# Reading an arginine-rich face: a nanobody against an ArsR family regulator

Arginine dominates this site. Its long, positively charged side chains invite acidic partners, but their flexible stems also offer greasy surface, and a few glutamates among them would repel a binder that was simply covered in negative charge. A good binder must therefore place its acids precisely and fill the space between them with side chains of the right size.

The target is an ArsR family transcriptional regulator from Microbacterium, a member of a family of DNA-binding proteins. The binder is a nanobody, a single antibody domain that makes contact mainly through three loops, CDR1 to CDR3. Both the structures and the verdicts on binding came from computation, not from experiment. Each variant was compared with the current lead, and replaced it only if predicted to be better.

Target: MSAHEDKDESDDLVFKALASATRRRILDILKAESCSTGRLCEQFPDLDRTTVLQHLRVLERAELVTGRRVGRERRLALAPLPIKRIHDRWIGEYARAAVELLDSL

Starting nanobody: EVQLQESGGGLVQAGGSLRLSCAASGRTDSIDIMGWFRQAPGKEREFVAEILWGFGRTYYADSVKGRFTISRDNAKNTVYLQMNSLKPEDTAVYYCAAEDYSSDEFSYWGQGTQVTVSS

This is the structural model for those sequences.
Amino acid sequence: MSAHEDKDESDDLVFKALASATRRRILDILKAESCSTGRLCEQFPDLDRTTVLQHLRVLERAELVTGRRVGRERRLALAPLPIKRIHDRWIGEYARAAVELLDSL
Amino acid sequence: EVQLQESGGGLVQAGGSLRLSCAASGRTDSIDIMGWFRQAPGKEREFVAEILWGFGRTYYADSVKGRFTISRDNAKNTVYLQMNSLKPEDTAVYYCAAEDYSSDEFSYWGQGTQVTVSS
């Protein structure tokens, strides 16, 4: 698989992960404070633990969330570099194109 | 319930290699993470490595990075620990562990296998 195709697959995982209000809320929570899965589940009383775990694995596969083992317990944290990559490659460039379009009107 | 059986321990000279295996049986469809811990005499059990069962992401303790590799065979419900460049300080009982989807921590443990690294 070429390096270009690997980056497209990685970007697809990030966009897929971000396309859920639940997963975006998980990222906001972890942005403020790292925590365990159990602590995170308390923020989603309408979701069972298995559903929260499924969301977390989507985020972890996209490298938006990472885990660290402290003793026997796993602590979750935001990993923000894939968001910066998406911003630099996709969001910022399209914003510049929109500015250029407005200047030409 | 999940049962774990380790194998592959033994005596090896410093600089040598060993490969540990851990076979899981029982309710293996509930396994979320498998990993390895070790305990040297008089010390607390410490984390060595883990692998997320679904997509294979691995994590290592700093003391073993670059020397140990965790891997899996999902068809056999087995996790491996390849230990290279072994040092006397790696001497310990190595425990396989599993964490199911219902827990925040490793809750299933093997009986342990002794690894002894002679200088």

Residues are numbered sequentially along each chain. Both chains have an Arg57, so the owner is always stated.

## The starting interface

In the starting model, binder Asp32 (CDR1), Glu50 (CDR2) and Glu99 (CDR3) formed salt bridges with target Arg57, with Arg69 and Arg74, and with Arg69, respectively. Binder Leu52 and Phe55, both in CDR2, packed against the helix bearing target Arg57 and Glu60. In CDR3, Asp104 paired with target Arg49, and Phe106 packed on target Arg69.

## The CDR2 arginine and the CDR3 aspartate

The first variant joined Arg57Glu, late in CDR2, with Asp104Asn in CDR3. It brought a large predicted loss. Binder Arg57 had hydrogen-bonded to the backbone of target Glu60, while Asp104 had held a salt bridge with target Arg49 and a hydrogen bond to the backbone of Gly38. The variant's placement was too uncertain to show what replaced them. Both mutations reversed or removed a charge, a likely source of trouble, but the pair cannot be separated.

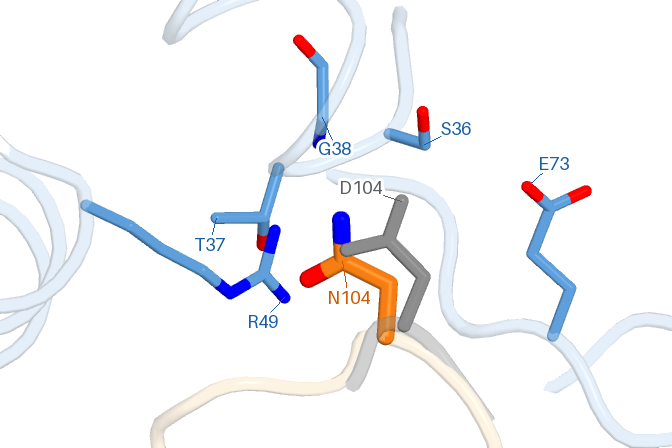
Close-up of Asp104Asn laid onto the earlier pose, with the old side chain gray, the new one orange, and target Ser36, Thr37, Gly38, Arg49 and Glu73 blue. Dashes in these pictures mark polar contacts in a single prediction; the text counts only contacts that most of the models share.

## The CDR2 tip over the helix

Phe55Ile changed an aromatic residue at the CDR2 tip to a smaller, branched aliphatic one. It was predicted to be advantageous, and became the current lead. Ile55 still packed on target Arg57, Glu60 and Arg61. Nearby, binder Tyr59 gained a hydrogen bond to target Arg74 and packing on Thr66, and binder Arg57 gained a hydrogen bond to the backbone of Val65; binder Ile33 lost its packing on Arg74. The smaller side chain may have let the neighbouring residues settle closer.

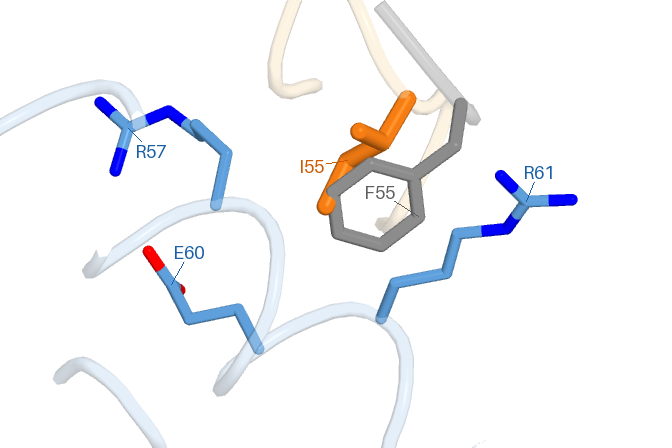
Close-up of Phe55Ile with target Arg57, Glu60 and Arg61.

Leu52Tyr placed a larger, aromatic side chain earlier in CDR2. The predicted loss was large. Leu52 had packed on target Arg57, Glu60 and Arg74, and the model gave no dependable position for Tyr52. Its extra bulk was probably hard to accommodate there.

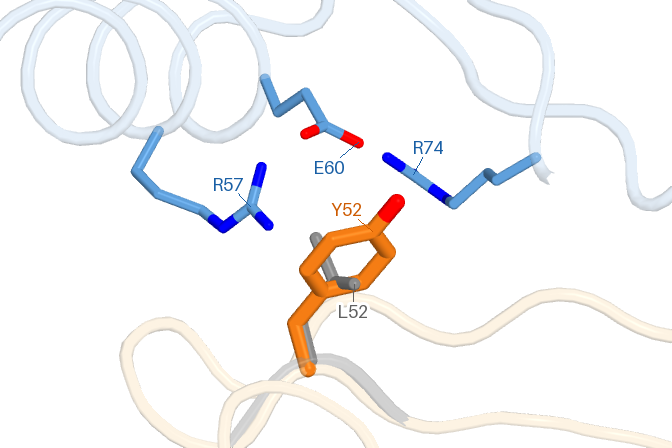
Close-up of Leu52Tyr laid onto the earlier pose, with target Arg57, Glu60 and Arg74.

Another variant combined Ile55Phe, restoring the original CDR2 residue, with Ser103Arg in CDR3. Together they were predicted to be severely damaging. Ile55 had packed on the helix, and the backbone of Ser103 had hydrogen-bonded to target Arg49; neither contact could be traced reliably afterwards. Since Phe55 alone simply recreates the start, which had trailed the lead by less, Arg103 probably added to the harm, perhaps by bringing positive charge towards Arg49.

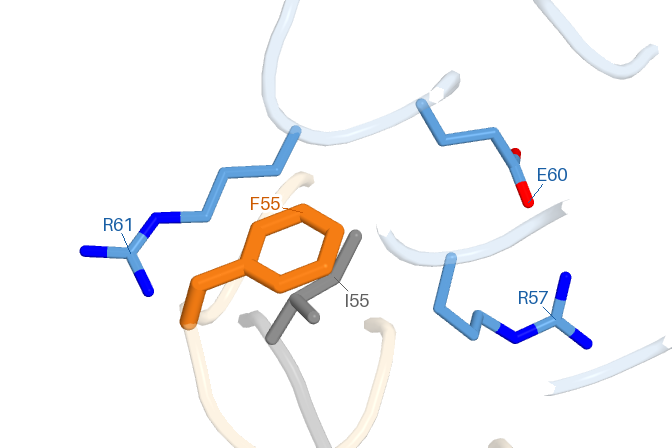
Close-up of Ile55Phe with target Arg57, Glu60 and Arg61.

## CDR1 and the far end of CDR2

Ile33Val in CDR1 was paired with Tyr59Leu at the far end of CDR2. The result was a predicted loss. Ile33 had made only light contact with target Arg57, Arg69 and Arg74, whereas Tyr59 had hydrogen-bonded to Glu60, Arg74 and the backbone of Gly67. In a shifted pose, Val33 packed on target Arg61 and Leu59 on Glu60 and Arg61. Leucine cannot replace tyrosine's side-chain hydrogen bonds, though the shared change leaves each mutation's part unsettled.

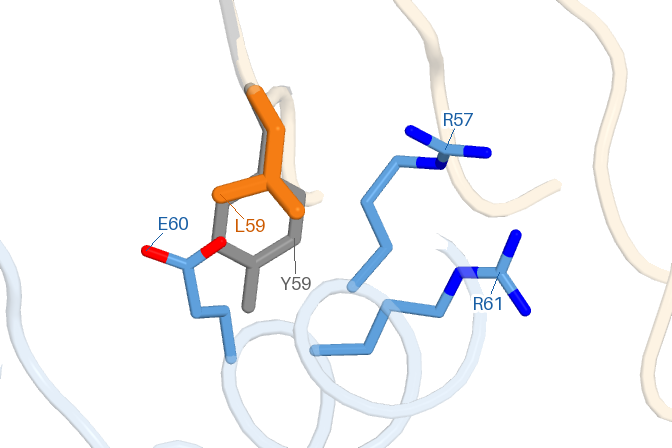
Close-up of Tyr59Leu, the old binder laid onto the new pose, with target Arg57, Glu60 and Arg61.

## The CDR3 aspartate beside target Arg49

Asp104His changed the CDR3 aspartate on its own. It was predicted to be damaging. Asp104 had combined its salt bridge to target Arg49 with a hydrogen bond to the backbone of Gly38 and a backbone pairing with Arg74. His104 kept a hydrogen bond to Arg49 and packed on Gly38, but the salt bridge was gone, as were two contacts with target Arg72, from binder Phe106 and Trp109. Losing the negative charge beside an arginine is the simplest explanation.

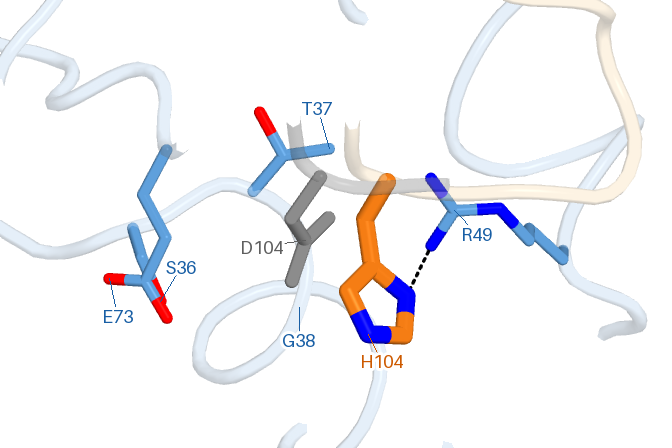
Close-up of Asp104His with target Ser36, Thr37, Gly38, Arg49 and Glu73.

Asp104Tyr was then tried together with Ser102Leu, two positions earlier in CDR3. This variant, too, showed a predicted loss. Tyr104 packed broadly, on target Thr37, Gly38, Cys41 and Arg49, and the backbone of Leu102 gained a hydrogen bond to Arg49. Even so, the added packing did not make up for the lost salt bridge, if that was the cause; Ser102Leu may have contributed.

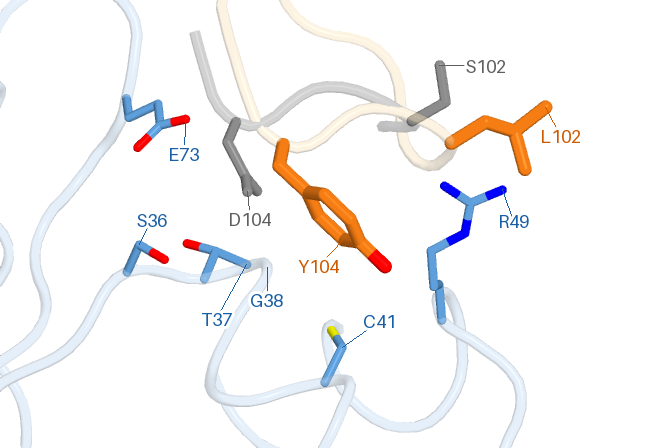
Close-up of Asp104Tyr and Ser102Leu with target Ser36, Thr37, Gly38, Cys41, Arg49 and Glu73.

## The rest of CDR3, along the strands

Phe106Trp enlarged the aromatic residue near the end of CDR3. It carried a large predicted loss. Phe106 had packed on target Arg69 and shared a backbone hydrogen bond with Arg72, but Trp106 could not be placed with confidence. Aromatic character was retained, so the greater size is the likelier problem.

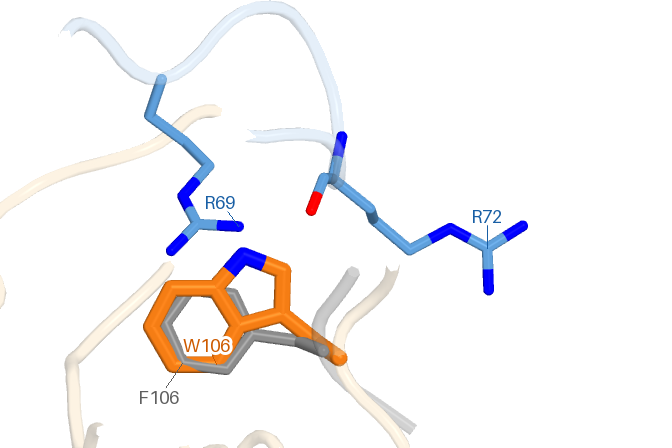
Close-up of Phe106Trp laid onto the earlier pose, with target Arg69 and Arg72.

Glu105Thr replaced the neighbouring acid with a short, neutral side chain. This was predicted to be strongly damaging. Glu105 had packed on target Arg72; the threonine model was too unsure to reveal any substitute. Loss of negative charge next to an arginine is a reasonable suspect, although one packing contact hardly accounts for so large a drop.

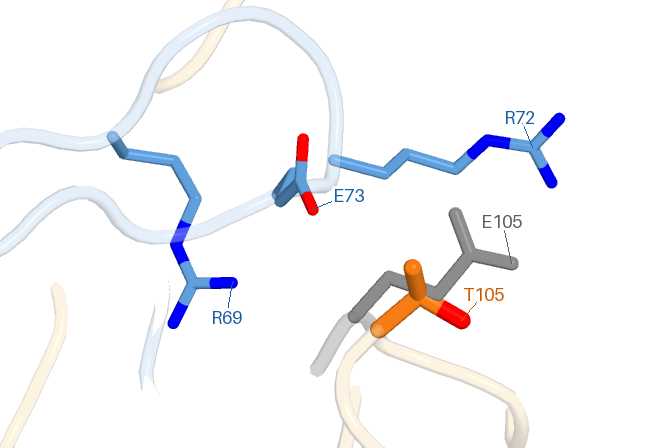
Close-up of Glu105Thr laid onto the earlier pose, with target Arg69, Arg72 and Glu73.

Ser103Glu introduced an acid at the CDR3 position facing target Arg49. It was predicted to be tolerated, with no clear change from the lead, which was kept. The backbone of residue 103 made the same hydrogen bond to Arg49 before and after. A contact made by the backbone can survive a change of side chain, and Glu103 gained no recorded contact of its own.

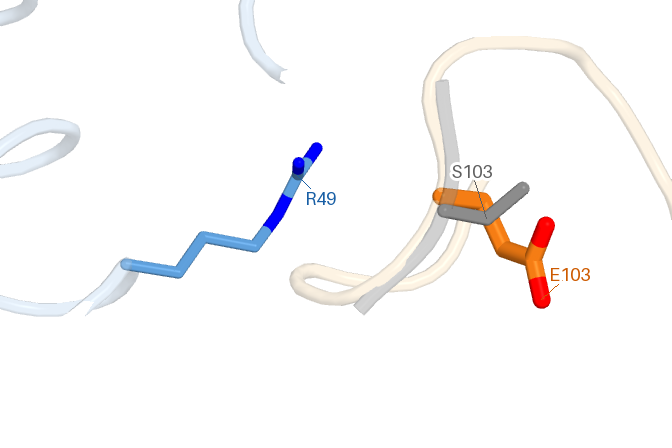
Close-up of Ser103Glu with target Arg49.

## The CDR2 floor and CDR1 again

Leu52Gln was combined with Ser102Gln, one mutation in CDR2 and one in CDR3. The predicted loss was large. Leu52 had packed on target Arg57, Glu60 and Arg74, while Ser102 had only grazed Arg49. The new pose was not trustworthy. Swapping an aliphatic side chain for a polar one probably cost packing at position 52, but the pairing prevents a firm assignment.

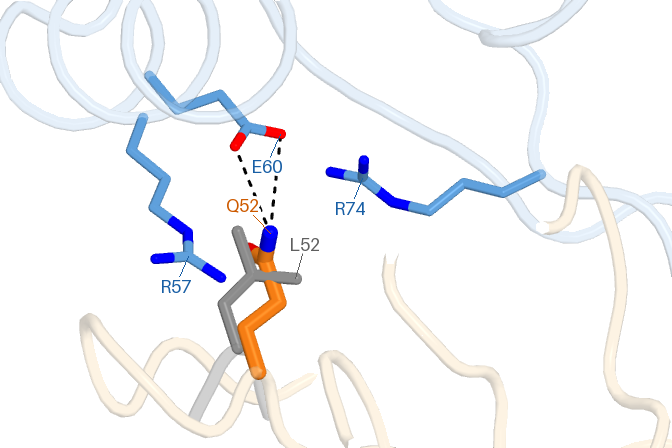
Close-up of Leu52Gln with target Arg57, Glu60 and Arg74.

Ile33Leu made a conservative change in CDR1, keeping a greasy side chain of the same size but moving its branch. It was nonetheless predicted to be severely damaging. Ile33 had touched target Arg57, Arg69 and Arg74 only lightly, and Leu33 had no reliable placement. Side-chain shape may matter here, but those slight contacts do not explain the scale of the loss.

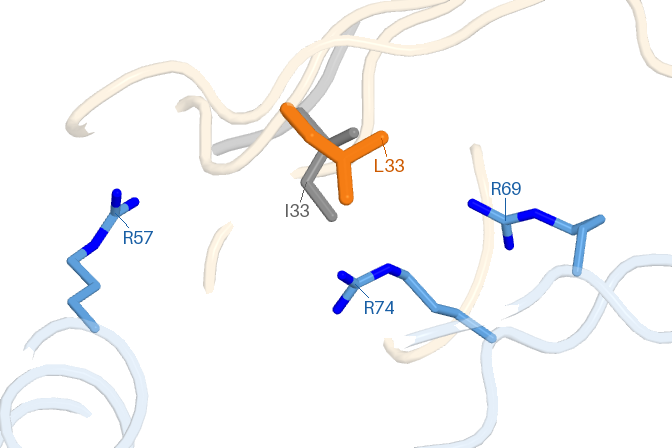
Close-up of Ile33Leu with target Arg57, Arg69 and Arg74.

Ile55Val trimmed the CDR2 tip slightly. The outcome was a predicted loss. Val55 still packed on target Arg57 and Arg61 but no longer on Glu60, and the distant backbone hydrogen bond between binder Phe106 and target Arg72 disappeared. The smaller side chain probably filled the site less well.

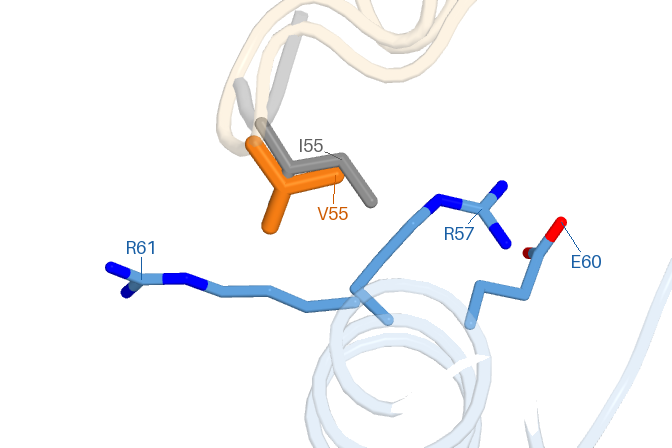
Close-up of Ile55Val with target Arg57, Glu60 and Arg61.

Tyr59Asn exchanged the CDR2 tyrosine for a small polar residue. On its own, this was predicted to be damaging. Tyr59 had hydrogen-bonded to target Glu60, Arg74 and the backbone of Gly67 while packing on Thr66 and Gly67; Asn59 merely brushed Gly67 and Arg74. Binder Arg57 also lost its hydrogen bond to the backbone of Val65, though binder Glu50 gained packing on Arg69. Asparagine is polar but probably too short to do tyrosine's work.

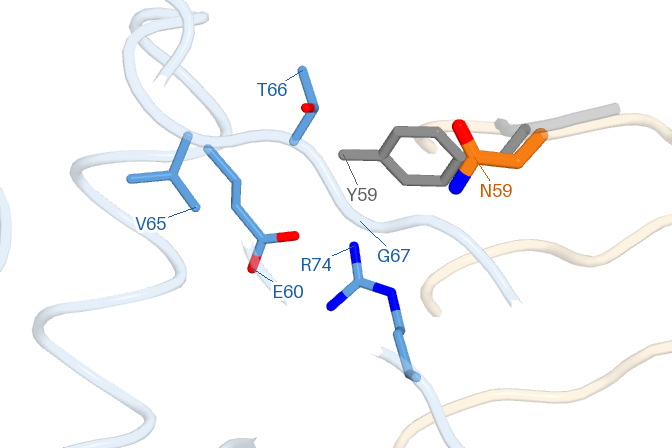
Close-up of Tyr59Asn with target Glu60, Val65, Thr66, Gly67 and Arg74.

## The CDR2 turn

Trp53Leu and Gly54Ser changed two adjacent residues in the CDR2 turn. The pair gave a predicted gain and became the current lead. Neither original residue had a lasting contact with the target; Leu53 made none either, and Ser54 only skimmed target Arg57. Elsewhere, binder Ile33 packed on Arg74 again, and Asp104 gained a hydrogen bond to and packing on Ser36. The direct contacts do not explain the gain, and the credit cannot be divided.

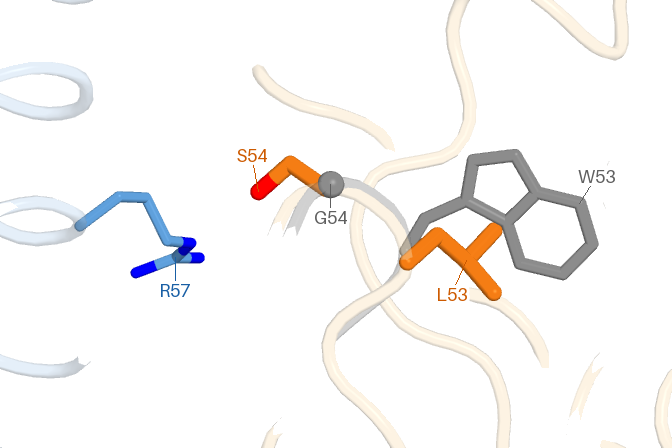
Close-up of Trp53Leu and Gly54Ser with target Arg57.

## CDR3 beside target Arg69

Glu99Gln and Ser102Thr were introduced together in CDR3. They were predicted to be tolerated, leaving binding about level and the lead unchanged. Gln99 exchanged the salt bridge with target Arg69 for a hydrogen bond, Thr102 touched Arg49 as lightly as Ser102 had, and binder Tyr101 lost its packing on Leu53. Glutamine's ability to keep a polar contact with Arg69 may have softened the loss of charge.

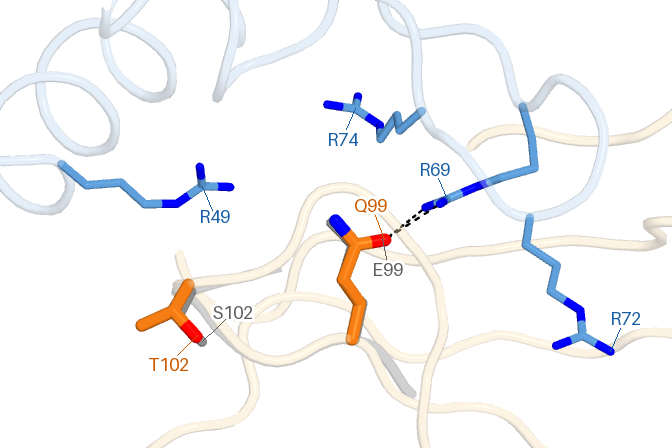
Close-up of Glu99Gln and Ser102Thr with target Arg49, Arg69, Arg72 and Arg74.

## The completed interface

The overall best was the lead carrying Phe55Ile, Trp53Leu and Gly54Ser, with a large predicted gain over the start. Its modelled interface deserves moderate confidence. There, binder Glu105 also formed a salt bridge with target Arg72.

Final nanobody: EVQLQESGGGLVQAGGSLRLSCAASGRTDSIDIMGWFRQAPGKEREFVAEILLSIGRTYYADSVKGRFTISRDNAKNTVYLQMNSLKPEDTAVYYCAAEDYSSDEFSYWGQGTQVTVSS

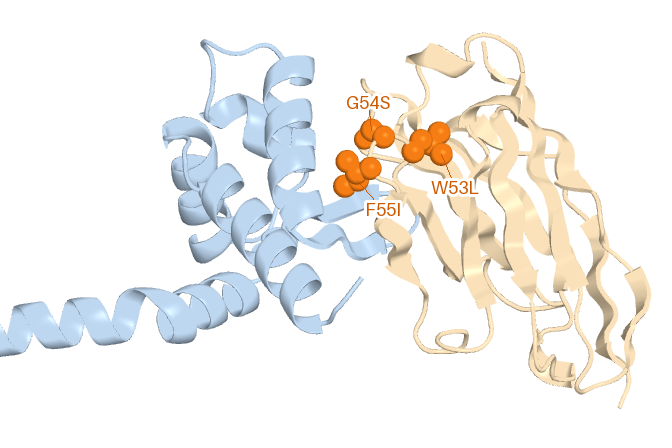
The whole final complex, with the target pale blue, the binder pale orange and the side chains that differ from the start shown as orange spheres.

## What this target wants from a binder

The predictions favor acids matched to particular arginines. Aspartate at 104, facing target Arg49, looks most valuable: every variant that replaced it fared worse, including histidine alone. Glutamate at 105, near Arg72, should also stay. Position 99 seems more forgiving, since glutamine was tolerated there alongside a second mutation.

Between the charges, fit matters. Isoleucine is favored at 55 over both phenylalanine and valine, and at 33 over leucine. Leucine is favored at 52, where tyrosine failed alone and glutamine failed in a pair. Phenylalanine suits 106 better than tryptophan, and tyrosine at 59 appears to earn its place by both packing and hydrogen bonding. Position 103 accepted glutamate; arginine there is best avoided, though it was tested only in combination. Leucine and serine at 53 and 54 are favored as a pair, for reasons the contacts leave open.